Target: tail assembly chaperone from Caudoviricetes.

Target sequence: MTNIFKLDDIRSAAERRFAPTKFELGDGTVVTLPSVLRLGEKAREKVFAAIDEITDIQDQDDKDDSEVAEAVVEVTGRILAEVADRPKKLLASLEHDDIEVQAHLYMTVLTRWTKEVQMGEAESSPS

Starting nanobody, numbered sequentially along the chain: EVQVVESGGGLVQPGGSLRLSCAASGFTPNSGIVVVGWYRQAPGNQHERVAIIRLLGRTKYPDSVKGRFTISRDNAKNTGYLQMNSLKSEDTAVYYCATNDSLGNVKGLKYWGQGTQVTVSS

This is the structural model for those sequences.
């Protein structure tokens, strides 16, 4: 019943959308990916094209799970290499003998990297 | 257990509009909808995808509905939507919502609803 919104909540939500995503590796190294909102236009277009490519690959009926997983790792790896501050360390830490598990790891990193932009900025609620 | 429920179907005249909703629930606290797809099936036909919304809001539509259908989502509510405008008799079908809580599934959307009937008739 009140229209009072807290500016600090609005500020914090915006800060989360523009904040980098950080992944701590097993050796304690921290790899940083800038927010999608901080990418230049060309880098962002490459990310969008790759997301579209992943989905098109996943829709193909004539490929088995292993073939799809290989393609997903390759496309997602290009995104991560483009945007991570330490791409070699990140990609090495995501290697796995089972290509489907490796694809899962890559996609998990990608999903978490984009999470705050996809969830949108949480609107502050009047208390 | 993740559950998906469609709503908003019904009978409408040609040229009319409907807004379908896709409510998903049962996710763990750290998960929620990531990809939402809308599919339709008329009797005797296979499913046709009529809209998908992916990471970063990337959408795709077949030519048959492009410009008339708009997919959207509210990730905070785990809800997807399909706005259908300028409806035609050939749009008559059962509409299904499908979603995933991660792109980690290599193929296909994992969670499907039971469908909602859309009938476009004079």
């Amino acid at each position: 019943m009140t229209n009072i919104f807290k500016l600090d909540d609005i500020r914090s939500a915006a800060e989360r959308r523009f904040a980098p995503t950080k992944f701590e590796l097993g050796d304690g190294t921290v790899v940083t990916l800038p927010s999608v909102l901080r990418l230049g236009e060309k880098a962002r277009e490459k990310v969008f094209a790759a997301i579209d490519e992943i989905t098109d690959i996943q829709d193909q009926d004539d490929k088995d799970d292993s073939e799809v997983a290989e393609a997903v790792v390759e496309v997602t790896g290009r995104i991560l290499a483009e945007v991570a501050d330490r791409p070699k360390k990140l990609l090495a830490s995501l290697e796995h003998d089972d290509i489907e598990v490796q694809a899962h790891l890559y996609m998990t990193v990608l999903t978490r990297w984009t999470k705050e932009v996809q969830m949108g900025e949480a609107e502050s609620s009047p208390s | 257990e993740v559950q998906v429920v469609e709503s908003g179907g019904g009978l409408v005249q040609p040229g009319g509009s409907l807004r379908l909703s896709c409510a998903a629930s049962g996710f763990t606290p750290n998960s929620g909808i990531v990809v939402v797809g809308w599919y339709r099936q008329a009797p005797g036909n296979q499913h046709e995808r009529v809209a998908i919304i992916r990471l970063l809001g990337r959408t795709k539509y077949p030519d048959s509905v492009k410009g008339r259908f708009t997919i959207s989502r509210d990730n905070a509510k785990n809800t997807g939507y399909l706005q259908m405008n300028s409806l035609k008799s050939e749009d008559t079908a059962v509409y299904y919502c499908a979603t995933n809580d991660s792109l980690g599934n290599v193929k296909g959307l994992k969670y499907w609803g039971q469908g909602t009937q859309v009938t476009v008739s004079s």

All structures and binding outcomes here were estimated by computation, and none was measured.

Step 1. With R58Y in place, the binder was predicted to fall far behind the starting design. In CDR2, Arg58 had rested against target Phe48 and formed a salt bridge with target Asp52. Tyrosine gave no reliable pose, so the lost charge was only a plausible cause.

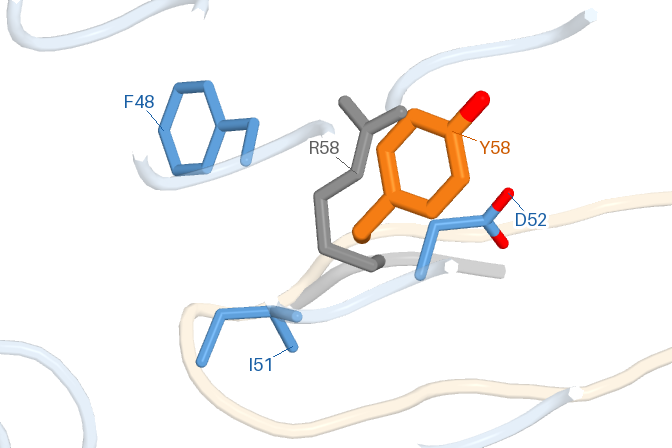
R58Y near target Phe48, Ile51 and Asp52, with the old side chain gray, the new one orange and target residues blue. Here and below, any dashes link polar atoms that lie close in one sampled model; the text counts only contacts that most of the models share.

Step 2. When it came to R54V with L103F, predicted binding got far better. Binder Arg54 gave up its salt bridge to target Asp52, and valine only grazed the surface. In CDR3, Leu103 had touched target Gln58 and Met107, whereas phenylalanine found no consistent partner. Binder Arg49 and Lys60 gained packing, but the contacts did not explain so large a gain, and neither swap could be credited alone. This became the parent sequence.

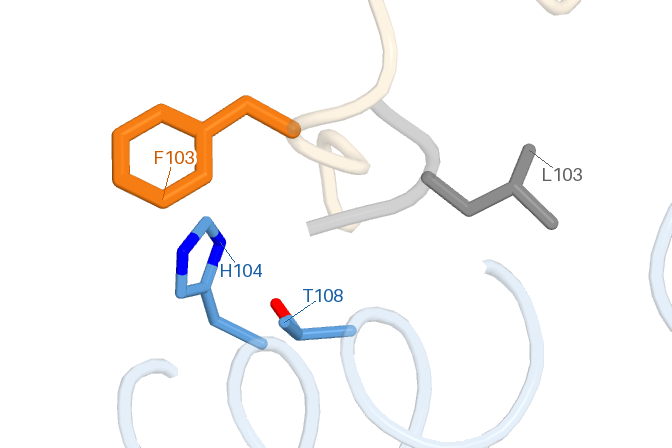
L103F near target His104 and Thr108, with the old binder overlaid on the new pose.

Step 3. Introducing L56D and S102Y lowered the predicted affinity. Binder Leu56 had lain among target Val36, Phe48, Ile51, Thr114 and Val117. In a shifted pose, aspartate kept only Phe48 and Ile51 of these, while binder Tyr102 reached target Gln58 and Met107. A charge in a greasy patch was the likely cost, though the swaps were not separated.

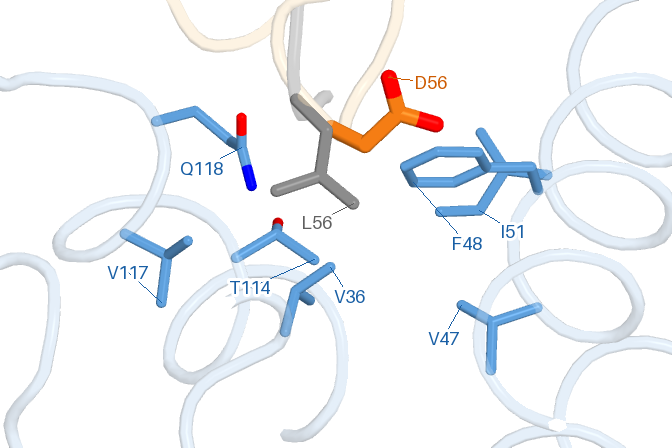
L56D among target Val36, Phe48, Ile51, Thr114 and Val117.

Step 4. Once the binder acquired V106Y, the modelled complex was less stable. Tyrosine kept valine's contacts with target Val68 and Ala69 and added hydrogen bonds to target Gln58 and Glu100. However, binder Leu55, Leu56 and Arg58 each lost contact, suggesting that the larger ring was accommodated at the expense of CDR2.

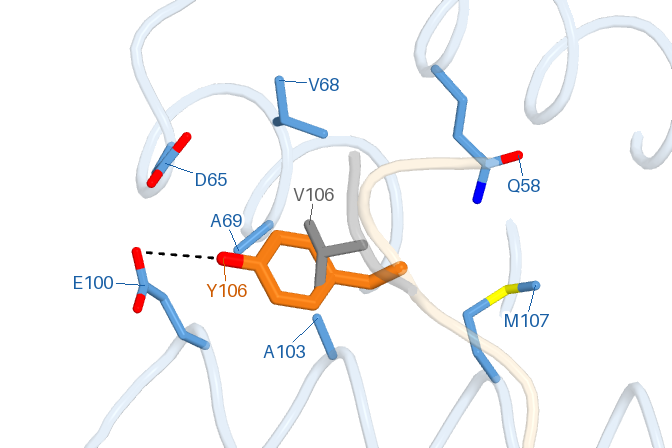
V106Y near target Gln58, Val68, Ala69 and Glu100.

Step 5. For L55D with K107R, predicted binding deteriorated sharply relative to the parent sequence. Binder Leu55 had nestled against target Ile51, Leu110 and Thr111; aspartate left the latter pair and hydrogen-bonded to target Thr114 and Gln118. Binder Arg107 gained a salt bridge to target Asp65. The new polar bonds probably failed to repay the lost hydrophobic packing, although neither swap was isolated here.

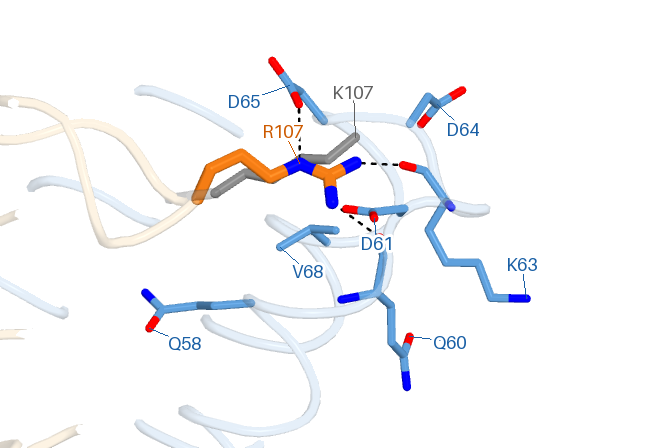
K107R near target Gln60, Lys63, Asp65 and Val68.

Step 6. With G104D in place, the binder was predicted to underperform the parent sequence. Binder Gly104 had made a backbone hydrogen bond to target His104, but aspartate held no lasting contact. The pose moved and binder Arg49, Leu55 and Lys60 lost packing, so the added charge seemed to earn nothing in this arrangement.

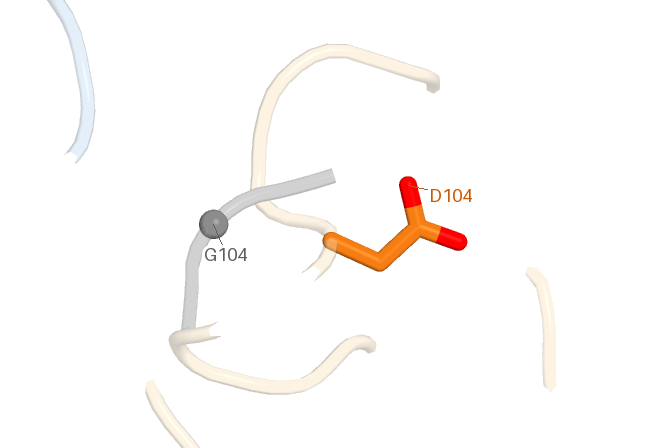
G104D, with no target residue near enough to draw.

Step 7. When it came to G108N, computed binding got better. Binder Gly108 had only brushed target Gln58, and asparagine had no stable partner, so the benefit was probably indirect. The binder settled differently, giving up some packing while forming salt bridges from its Lys60 to target Asp59 and from its Lys107 to target Asp61. The swap joined the parent sequence.

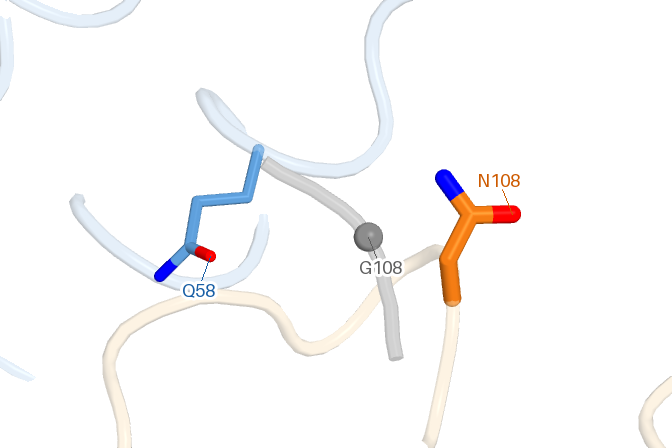
G108N beside target Gln58.

Step 8. Introducing L56M and R58W greatly lowered the predicted affinity. The pose changed, and binder Met56 left target Val36, Phe48 and Val117 for the area around Met107. Binder Trp58 merely skimmed the surface, without arginine's salt bridge to target Asp52. Either swap could have dislodged CDR2.

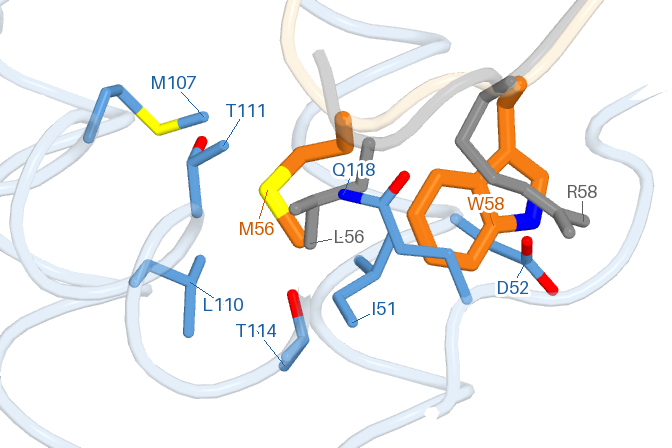
L56M and R58W near target Ile51, Asp52, Met107 and Leu110, with the old binder overlaid on the new pose.

Step 9. Once the binder acquired G104S, the modelled complex was about as stable as before. Glycine had lightly touched target Gln58 and Met107. Serine hydrogen-bonded to target His104, while binder Leu56 lost its backbone bond to target Gln118. These changes may have cancelled, and the swap was not kept.

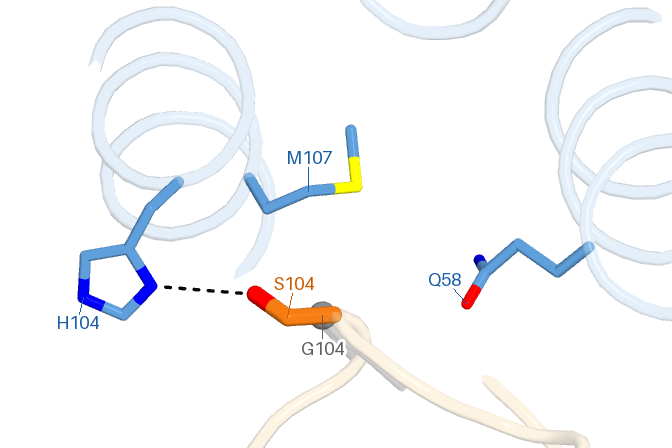
G104S near target Gln58, His104 and Met107.

Step 10. For R58Y on the current parent sequence, predicted binding deteriorated severely. Tyrosine preserved arginine's packing against target Phe48 and Ile51 and still touched Asp52, but could not form a salt bridge with it. The backbone bond from binder Leu56 to target Gln118 also went. With the packing intact, the missing charge looked like the main cost.

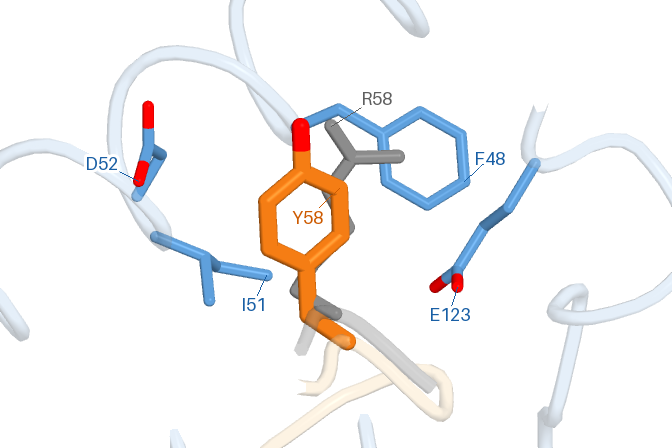
R58Y near target Phe48, Ile51, Asp52 and Glu123.

Step 11. With R58F in place, the binder was predicted to trail the parent sequence by a wide margin. Phenylalanine lost both the contact with target Phe48 and the salt bridge to target Asp52. In the altered pose, binder Lys60 switched from target Asp59 to Asp52, which apparently could not stand in for arginine.

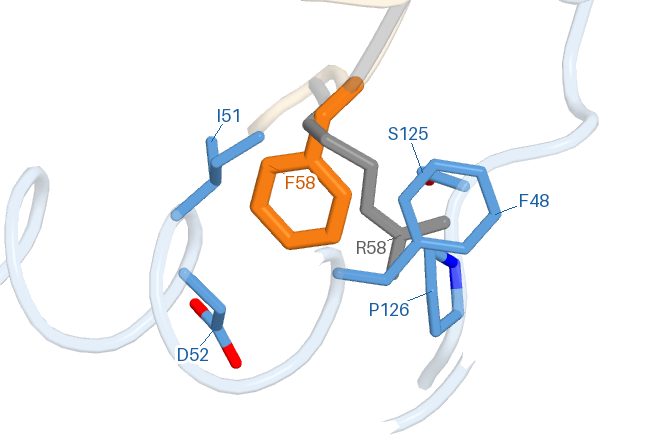
R58F near target Phe48, Ile51, Asp52 and Pro126.

Step 12. When it came to L55F, computed binding got much worse. Leucine had fitted against target Ile51, Leu110 and Thr111, whereas phenylalanine met only Met107. The binder moved, drawing its Leu56 away from target Val36 and Phe48. The ring was probably too bulky for the site, despite being hydrophobic.

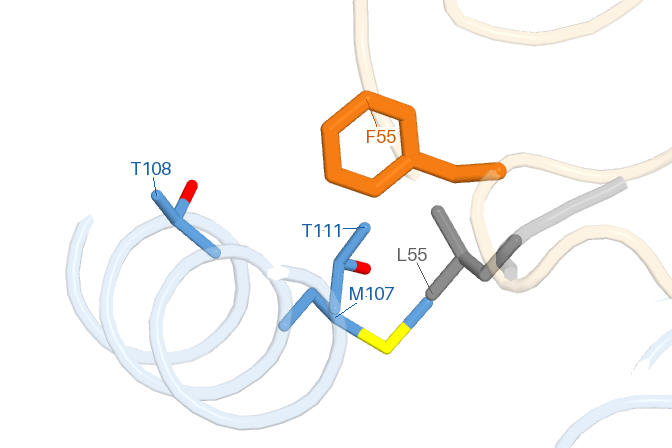
L55F near target Met107, Thr108 and Thr111, with the old binder overlaid on the new pose.

Step 13. Introducing G104D into the parent sequence, which now carried Asn108, raised its predicted affinity. Where glycine had made only glancing contact, aspartate lay against target His104, hydrogen-bonded to it and made a backbone bond to target Gln58. Binder Leu56 and Asn105 lost backbone bonds. The same swap had hurt in step 6, so the pose that came with G108N had probably brought a partner within reach. Asp104 was carried forward.

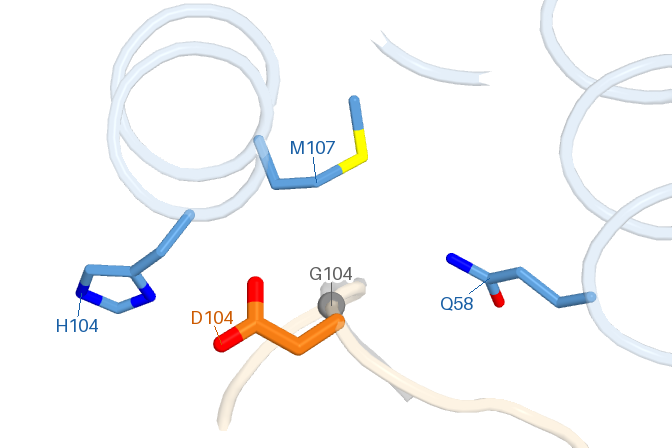
G104D near target Gln58, His104 and Met107.

Step 14. Once the binder acquired F103P, the modelled complex was less stable. By now, binder Phe103 sat against target Ile51, Ile54, Met107 and Leu110. Proline retained only Met107 and the backbone bond to target Gln58, and binder Val106 lost its own bond to that glutamine. Proline seemed too small to span the hydrophobic surface.

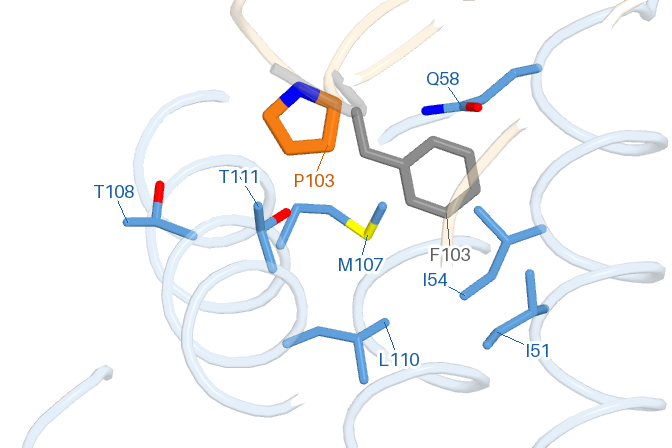
F103P among target Ile51, Ile54, Gln58, Met107 and Leu110.

Step 15. For K107L, predicted binding deteriorated steeply relative to the parent sequence. Lysine had formed a salt bridge with target Asp61 and a hydrogen bond to the backbone of target Gln60. Leucine could supply neither and lay against target Val72. As the pose changed, binder Lys60 lost its bridge to target Asp59 and binder Phe103 lost packing, suggesting that Lys107 had helped position the whole interface.

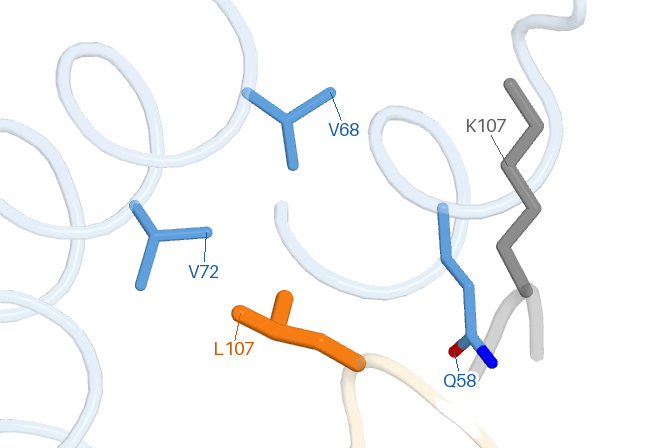
K107L near target Gln58, Val68 and Val72, with the old binder overlaid on the new pose.

Step 16. With K107R in place, the binder was predicted to roughly match the parent sequence. Arginine stayed against target Asp59 and Asp61 and bonded to the backbone of Asp59 instead of Gln60, though without lysine's salt bridge. A long, positive hydrogen-bond donor appeared to be enough. Lysine was retained.

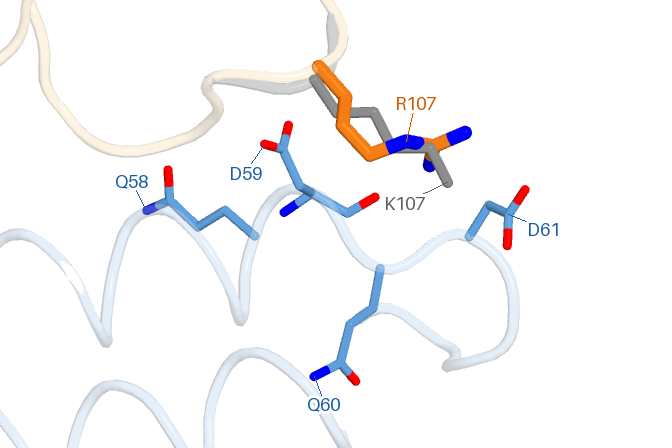
K107R near target Gln58, Asp59, Gln60 and Asp61.

Step 17. When it came to G57D, computed binding stayed about where it was. Glycine had hardly reached target Met119, while aspartate leaned on it and hydrogen-bonded to its backbone. Binder Asp57 and Asp74 both lay near target Glu121, however, and repulsion may have offset the gain. The swap was not kept.

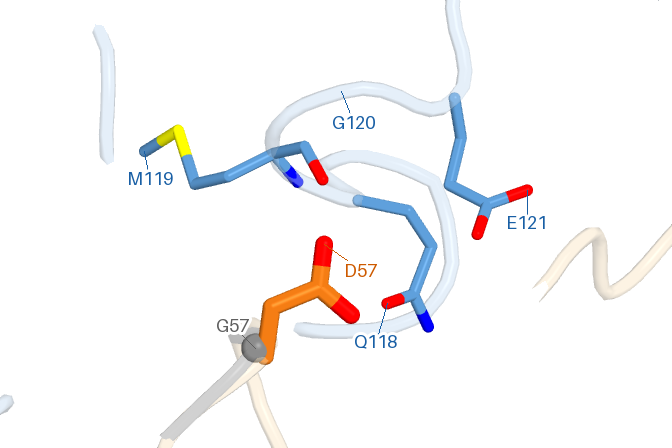
G57D near target Gln118, Met119, Gly120 and Glu121.

The best design carried R54V, L103F, G104D and G108N. It had a confidently modelled interface and was predicted to bind far better than the start.

Its sequence: EVQVVESGGGLVQPGGSLRLSCAASGFTPNSGIVVVGWYRQAPGNQHERVAIIVLLGRTKYPDSVKGRFTISRDNAKNTGYLQMNSLKSEDTAVYYCATNDSFDNVKNLKYWGQGTQVTVSS

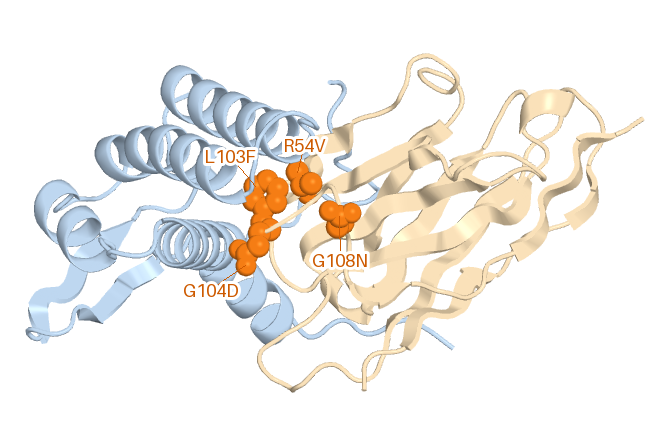
The final complex, with the target pale blue, the binder pale orange and the side chains from R54V, L103F, G104D and G108N as orange spheres.

The predictions favored a binder that covered the hydrophobic faces of the target's helices and met the neighboring acidic residues with positive charge. In CDR2, this meant leucines at 55 and 56 for the patch around target Ile51, arginine at 58 for target Asp52, and lysine at 60 for target Asp56 and Asp59, supported by framework Arg49. In CDR3, they favored a large hydrophobic ring at 103 and lysine or arginine at 107 beside target Asp61. Binder Asp104 suited target His104, but helped only once binder Asn108 was present.

The predictions disfavored aromatic residues at binder positions 55, 58 and 106, proline at 103 and leucine at 107. Aspartate at binder 55 or 56 also looked costly, though each was tried only alongside another swap. Extra contacts elsewhere did not appear to make up for disturbing the hydrophobic packing of CDR2.